Student: The target is the pyocin activator protein PrtN from Gammaproteobacteria, possibly one domain of it: MLARDLLYRYGPLLGQDELWRALGYMSLDGLRQAQARGTVPVHVFSLEKRRGKFALSRDVAHWLASQFLAPDQAVPT

The starting design is an antibody Fv: VH: QVQLQQSGAELARPGASVKLSCKASGYSFFGPVIQWLKQRPGQGLEWIGAILLVFDLTKFTQKFKDKATLTADKSSTTAYMQLSSLASEDSAVYYCARLLLPGQTIAYWGQGTTLTVSS VL: QAVVTQESALTTSPGETVTLTCRSSTGAITTSHYVNWVQEKPDHLFTGLIGGTSNRLPGVPARFSGSLIGDKAALIITGAQTEDEAIYFCALNSGAYSVFGGGTKLTVL

Here is the predicted structure of the unmutated complex.
């Protein structure tokens, strides 16, 4: 459901200019630093003949929803 | 670059409803979580709820789930909070703040909207 | 539900190091709480300082640092300046949910 909405709106891939904004880094450099540290929460990859890094829109959508709806370990009743 | 612009001060009567806005600029379509917080005079910050704008997913504390309604206009990246059945205890400054989900960072704050509920 | 406790007030002088602490009623604070520190200056001006326990936000002066000390989270201001006079909140996060402490008023002579 959510992944299909993102695929329709933005296509199957997010390039790094949209990727850092979508994931919620403060800048492209923030994404690059996270990638160097291995802390980017989705699979990021290169494509032949294309500059920059990419991620699947479905993976980004799934991760965003999972973080927002995280378990109630700190949520009061 | 990134700004949260909140709507202006509101004066309301008991029993009325009010709709507060929080316009985010510099967002992409993905990733804007807007939290809403309440601060009464001399008190700390009380978390009301949050919305993930791209999916209209909402989350509230139990205290506010029947008081507040969170909505969004994705085309303008504007979040709204409607407060219903207003009473004097709803008088406060209300903030929106943007939460970045990597590292769960409260990075940007709106300037606050003062709500006064009086007869 | 968690109660987050901070010192109500601290006083320091320009050039001194001051440590603000944040404690949870539910137990030790860990990196899984993604501690945030936020500064409130006059006229309700809120600015994020630290996220994820120790990560300084862009533009935040290097004199601000965050860490865990024992069971508590700490904001350390190394070489306080007069403009650091403000109220400082800690917040413990779980996804989109945040629990704020009551805030510490820091006075700088």
């Amino acid at each position: 459901m959510l992944a299909r909405d993102l695929l329709y709106r933005y296509g199957p891939l997010l390039g790094q200019d949209e990727l850092w904004r979508a994931l919620g880094y403060m800048s492209l450099d923030g994404l690059r630093q996270a990638q160097a540290r291995g802390t980017v929460p989705v699979h990021v990859f290169s494509l032949e003949k294309r500059r920059g890094k990419f991620a699947l829109s479905r993976d980004v959508a799934h991760w965003l929803a999972s973080q927002f709806l995280a378990p109630d370990q700190a949520v009061p009743t | 670059q990134v700004q949260l612009q909140q709507s202006g001060a509101e004066l309301a009567r008991p029993g009325a409803s009010v709709k507060l806005s929080c316009k985010a600029s510099g967002y992409s379509f993905f990733g804007p979580v807007i939290q809403w917080l309440k601060q009464r005079p001399g008190q700390g910050l009380e978390w009301i709820g949050a919305i993930l704008l791209v999916f209209d997913l909402t989350k509230f504390t139990q205290k506010f789930k029947d008081k507040a309604t969170l909505t969004a206009d994705k085309s303008s990246t504007t979040a709204y909070m409607q407060l219903s059945s207003l009473a004097s205890e709803d008088s406060a400054v209300y903030y929106c703040a943007r939460l970045l989900l990597p590292g769960q960072t409260i990075a940007y704050w709106g300037q606050g909207t003062t709500l006064t509920v009086s007869s | 539900q968690a109660v987050v406790t901070q010192e109500s007030a601290l006083t320091t002088s320009p050039g001194e190091t001051v440590t603000l602490t944040c404690r949870s009623s539910t137990g030790a604070i860990t990196t899984s709480h993604y501690v945030n520190w936020v500064q409130e200056k006059p006229d309700h001006l809120f600015t994020g300082l630290i996220g994820g326990t120790s990560n300084r936000l862009p533009g935040v002066p290097a004199r601000f640092s965050g860490s865990l000390i024992g069971d508590k989270a700490a904001l350390i201001i190394t070489g306080a300046q007069t403009e650091d006079e403000a109220i400082y909140f800690c917040a413990l996060n779980s996804g989109a949910y945040s629990v704020f402490g009551g805030g510490t008023k820091l006075t700088v002579l």

How does it sit?

Tutor: All structures and binding changes here are computed, not measured. H: and L: mark the antibody's heavy and light chains, target residues have no prefix, and each chain is numbered sequentially.

H:F29 and H:F30 lie against L6 and Y10. Several residues, including H:A50, H:L52 and H:L57, surround the helical F68. In CDR-H3, H:L101 and H:P102 meet W63, while the light chain reaches M26 and the target's tail.

Student: What does H:F30M with H:L52V and H:V54L do?

Tutor: H:F30 touches L6, Y10, L14 and A22, H:L52 meets L64 and F68, and H:V54 grazes L6. This variant is predicted to bind worse. Its placement is too uncertain for contacts to explain why.

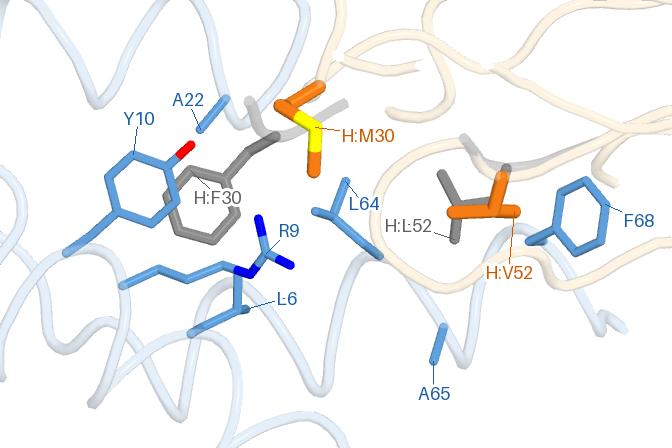
H:F30M and H:L52V are overlaid on the earlier pose near L6, Y10 and F68, with old side chains gray, new ones orange and target residues blue. Dashes in these pictures mark polar contacts in a single prediction; some don't hold up in repeat predictions, and the text doesn't count them.

Student: And H:G26E?

Tutor: The glycine, in CDR-H1, skims R21. Predicted binding is about the same. The glutamate finds no steady partner, suggesting a peripheral position.

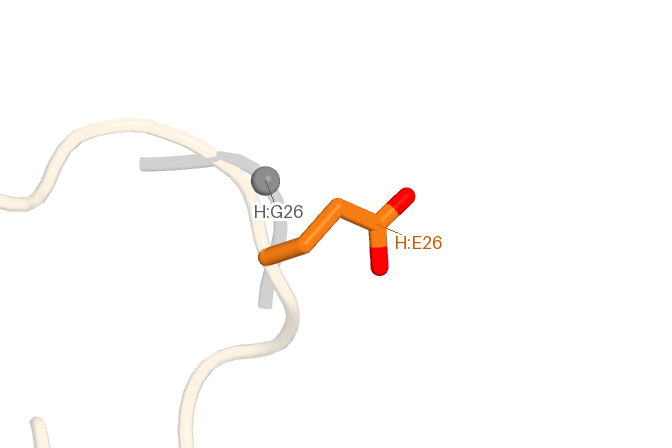
H:G26E is shown with no target residue close enough to draw.

Student: What about H:S28R, H:F55Y and H:L57R?

Tutor: H:S28 hydrogen-bonds to the backbone of R21 and A22. H:F55 touches L2, L6 and A61, and H:L57 touches F68 and L69. The variant is predicted to bind worse. H:R28 loses those bonds and sits near R21, H:Y55 trades A61 for L64, and H:R57 trades L69 for L2. Charge repulsion and lost hydrogen bonds may both contribute.

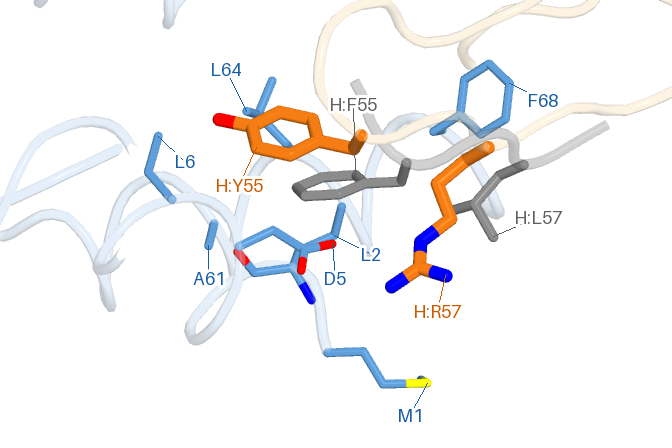
H:F55Y and H:L57R appear with L2, L6, L64 and F68.

Student: How do H:F29L, H:F30L and H:F55L fare?

Tutor: All three rings touch L6, with H:F29 also on R9 and Y10. Predicted binding hardly moves. H:L30 keeps L6, Y10 and A22, while the other two leucines only brush the target, so these rings seem replaceable.

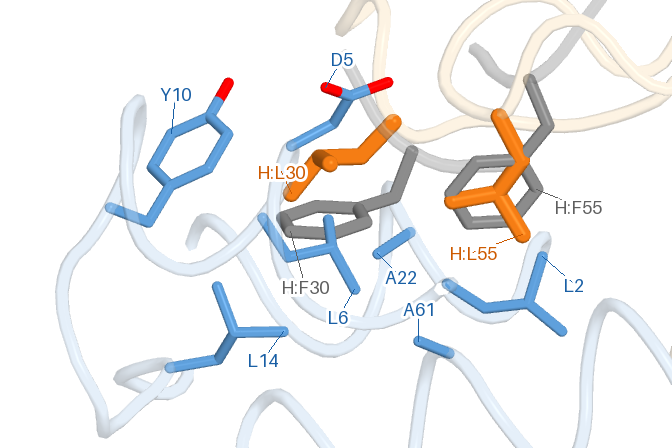
H:F30L and H:F55L appear with L2, L6, Y10 and A22.

Student: And H:A50T, H:P102R and H:Y108W?

Tutor: H:A50 meets F68, H:P102 rests on L23, G24, Y25 and W63, and H:Y108 meets M26. The variant is predicted to bind about as well. H:T50 keeps F68, H:R102 loses L23, and H:W108 only grazes M26. New contacts elsewhere may compensate.

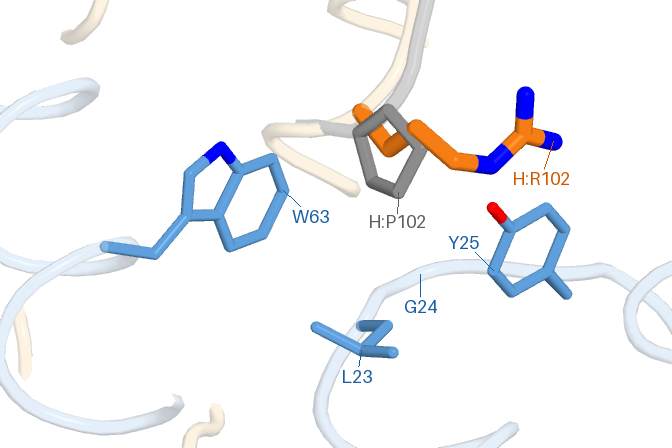
H:P102R is shown beside L23, G24, Y25 and W63.

Student: What happens with H:F29L, H:F30M and H:P102V?

Tutor: We are still on the starting design, with both rings against L6 and Y10 and the proline between L23 and W63. This variant is predicted to bind better and becomes the best design so far. H:L29 merely skims Y10, and H:M30 keeps the old ring's partners. H:V102 reaches P41 and forms a backbone-to-backbone hydrogen bond with L23. Valine has the backbone NH that proline lacks, a plausible advantage, though no substitution is isolated here.

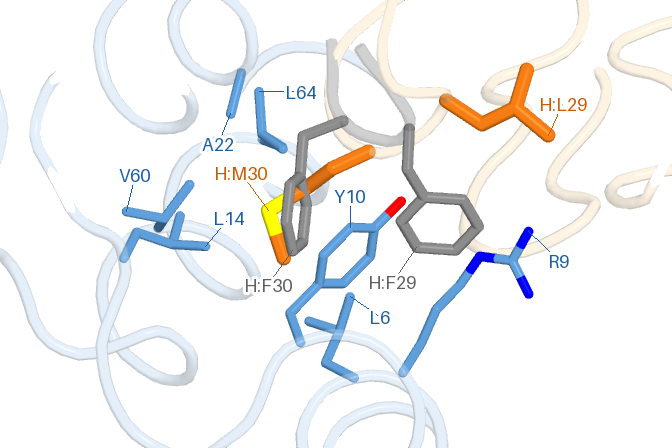
H:F30M and H:F29L appear with L6, R9, Y10 and L14.

Student: Building on that, what does L:P58V do?

Tutor: This CDR-L2 proline lies against M26. Predicted binding is essentially unchanged. Valine touches M26 too, apparently an even nonpolar exchange.

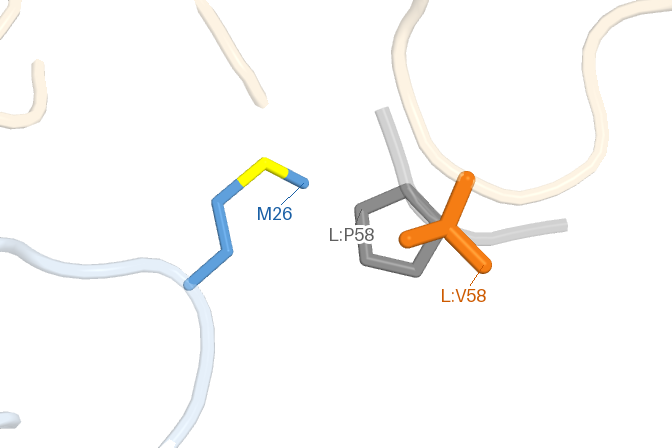
L:P58V is shown beside M26.

Student: And L:P58I?

Tutor: Replacing the same proline on M26 again leaves predicted binding level. Isoleucine keeps the contact, and its extra bulk seems to add nothing.

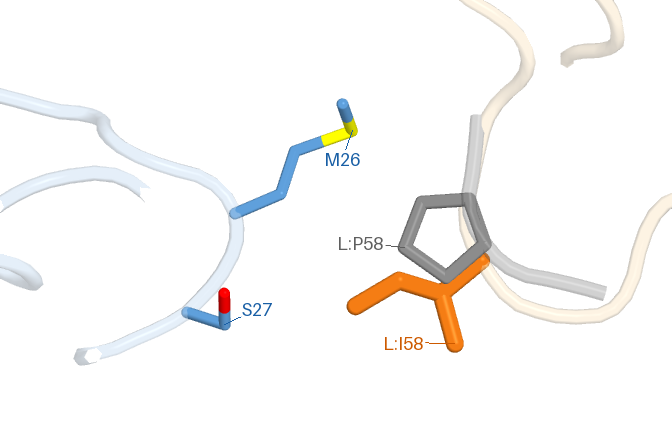
L:P58I is shown beside M26 and S27.

Student: What about H:Y27I, H:F55Y and L:L57S?

Tutor: H:Y27 touches R21, H:F55 spans L2, L6, A61 and A65, and L:L57 grazes M26. The variant is predicted to bind similarly. H:I27 eases off R21, H:Y55 exchanges L2 and L6 for M1, and L:S57 settles against M26. These shifts may cancel.

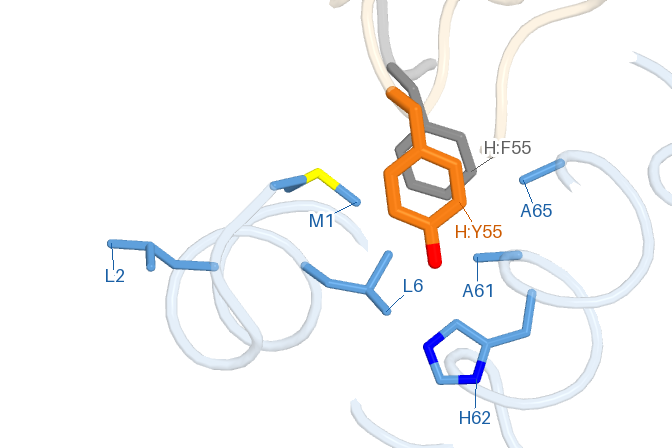
H:F55Y appears with M1, L2, L6, A61 and A65.

Student: How about H:L29Y, H:M30L and H:L101M?

Tutor: H:L29 skims Y10, H:M30 sits among L6, Y10, L14 and A22, and H:L101 meets W63, L64 and Q67. No clear change in binding is predicted. H:Y29 reaches R21 and A22, H:L30 loses steady contact, and H:M101 keeps the leucine's partners. A gain could be masking a loss.

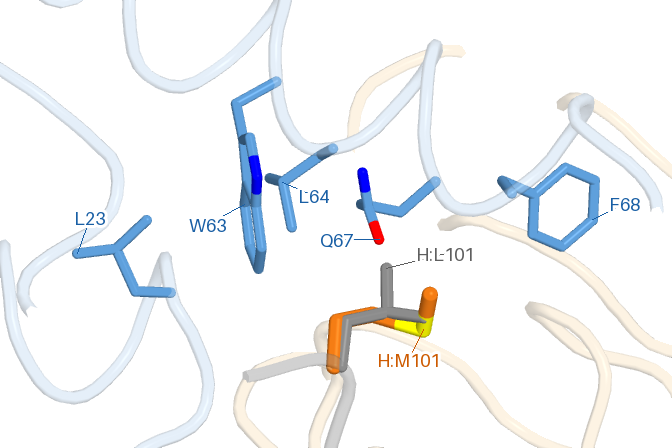
H:L101M appears with W63, L64, Q67 and F68.

Student: And H:I51F, L:S94V and L:Y97H?

Tutor: H:I51 brushes F68. In CDR-L3, L:S94 touches D72, and L:Y97 touches V75 and P76. Predicted binding stays about level. H:F51 still only brushes F68, L:V94 meets V75, and L:H97 grazes D72, suggesting that the tail accepts varied partners.

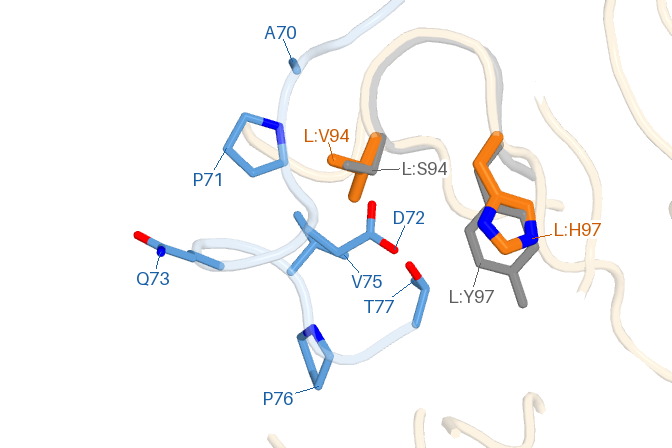
L:S94V and L:Y97H appear with D72, V75 and P76.

Student: What do H:L52E, H:L57K and L:S94N do?

Tutor: The two CDR-H2 leucines flank F68, also touching L64 and L69 respectively, and the serine meets D72. This variant is predicted to bind far worse. No reliable pose emerges, so the reason is conjecture, but burying charges against that hydrophobic patch is probably costly.

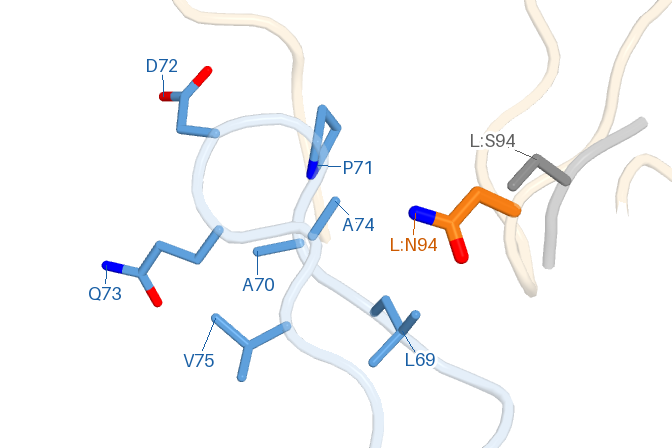
L:S94N is shown with the target stretch from L69 to V75.

Student: And L:G95N alone?

Tutor: The glycine lightly touches Q67. The variant is predicted to bind about equally well. Asparagine hydrogen-bonds to the Q67 backbone and touches A70, but an exposed bond may gain little over one to water.

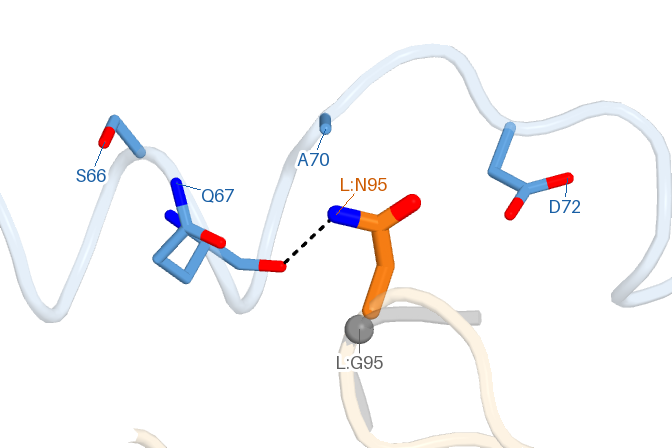
L:G95N appears with S66, Q67, A70 and D72.

Student: What about H:L101M alone?

Tutor: The leucine lies on W63, L64 and Q67. With methionine the design is predicted to bind better, so this becomes the best design so far. The partners are the same, so they don't explain the gain, though a flexible, unbranched chain may fit them more closely. Its earlier companions, H:L29Y and H:M30L, may have hidden the benefit.

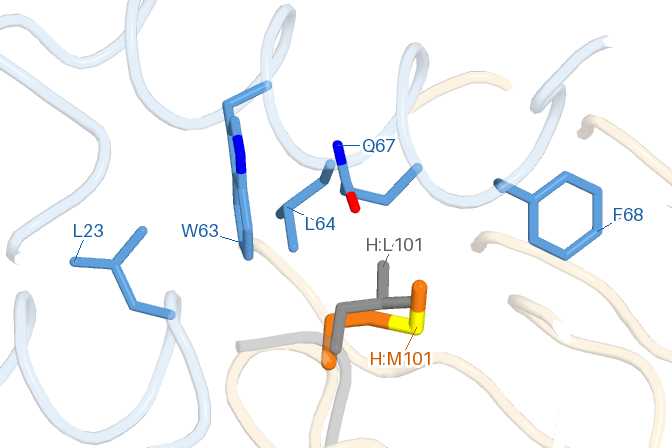
H:L101M is shown among L23, W63, L64 and Q67.

Student: How do H:P32L, L:G95N and L:Y97F fare?

Tutor: H:P32 has no steady target contact, L:G95 grazes Q67, and L:Y97 touches P76. The combination is predicted to bind better, and all three carry forward. H:L32 still has no steady partner, L:N95 brushes Q67, F68, A70 and P71, and L:F97 skims D72. Elsewhere, H:L29 gains R9, the H:M30 backbone hydrogen-bonds to Y10, and H:M101 gains F68. Removing proline might let CDR-H1 settle differently, but the credit cannot be divided.

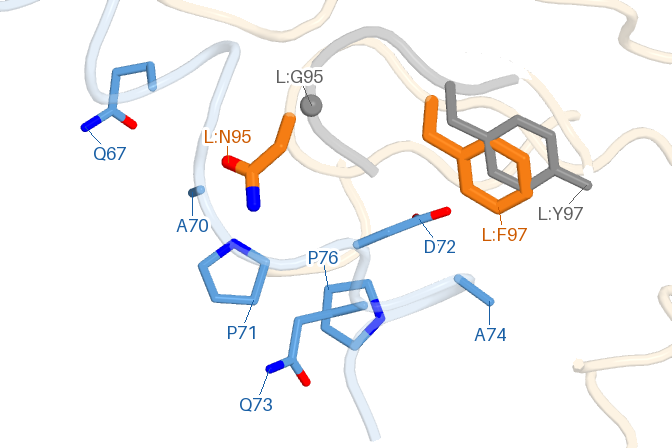
L:Y97F and L:G95N appear with Q67, A70, D72 and P76.

Student: And H:A50Y, H:V102G and L:P58L?

Tutor: H:A50 meets F68, H:V102 bonds to L23 amid G24, Y25, P41 and W63, and L:P58 touches M26. The result is predicted to bind far worse. H:G102 loses that bond and the close packing. H:Y50 hydrogen-bonds to the F68 backbone while H:K59 loses its own bond there, and L:L58 keeps M26. Emptying the valine's site is a likely cause, though crowding by tyrosine could contribute.

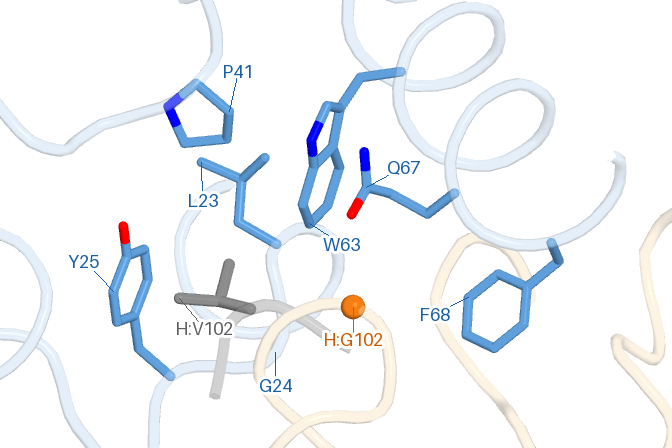
H:V102G appears with L23, Y25, P41 and W63.

Student: Which design is best overall?

Tutor: The one carrying H:F29L, H:F30M, H:P32L, H:L101M, H:P102V, L:G95N and L:Y97F. It has a confidently modelled interface and is predicted to bind far better than the start: VH: QVQLQQSGAELARPGASVKLSCKASGYSLMGLVIQWLKQRPGQGLEWIGAILLVFDLTKFTQKFKDKATLTADKSSTTAYMQLSSLASEDSAVYYCARLLMVGQTIAYWGQGTTLTVSS VL: QAVVTQESALTTSPGETVTLTCRSSTGAITTSHYVNWVQEKPDHLFTGLIGGTSNRLPGVPARFSGSLIGDKAALIITGAQTEDEAIYFCALNSNAFSVFGGGTKLTVL

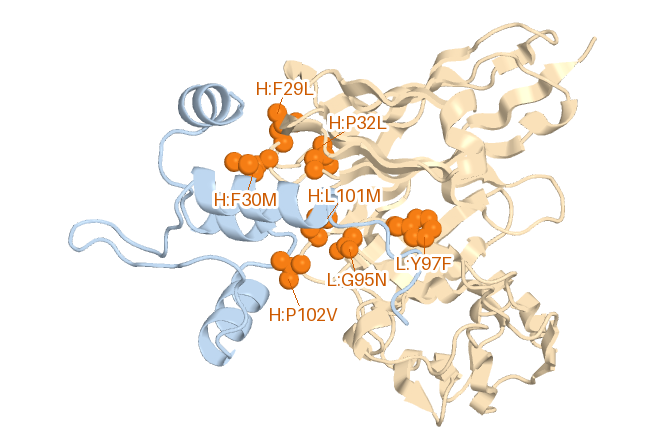
The final complex shows the target in pale blue, the binder in pale orange and the substituted side chains as orange spheres.

Student: So what does this target want from a binder?

Tutor: The predictions favor nonpolar side chains over its helices, supported by backbone hydrogen bonds. H:M30 sits among L6, Y10 and L14, with H:F55 nearby. Small H:A50 and the leucines H:L52 and H:L57 enclose F68. H:M101, the only substitution shown to help by itself, covers W63 and L64, while H:V102 supplies both compact packing and a backbone bond to L23. Light-chain contacts with M26 and the tail look more tolerant.

The predictions disfavor combinations that put charges at H:52 and H:57, bring arginine close to R21, or pair glycine at H:102 with bulk at H:50. Those warnings all come from grouped substitutions, so the blame for any one remains an inference.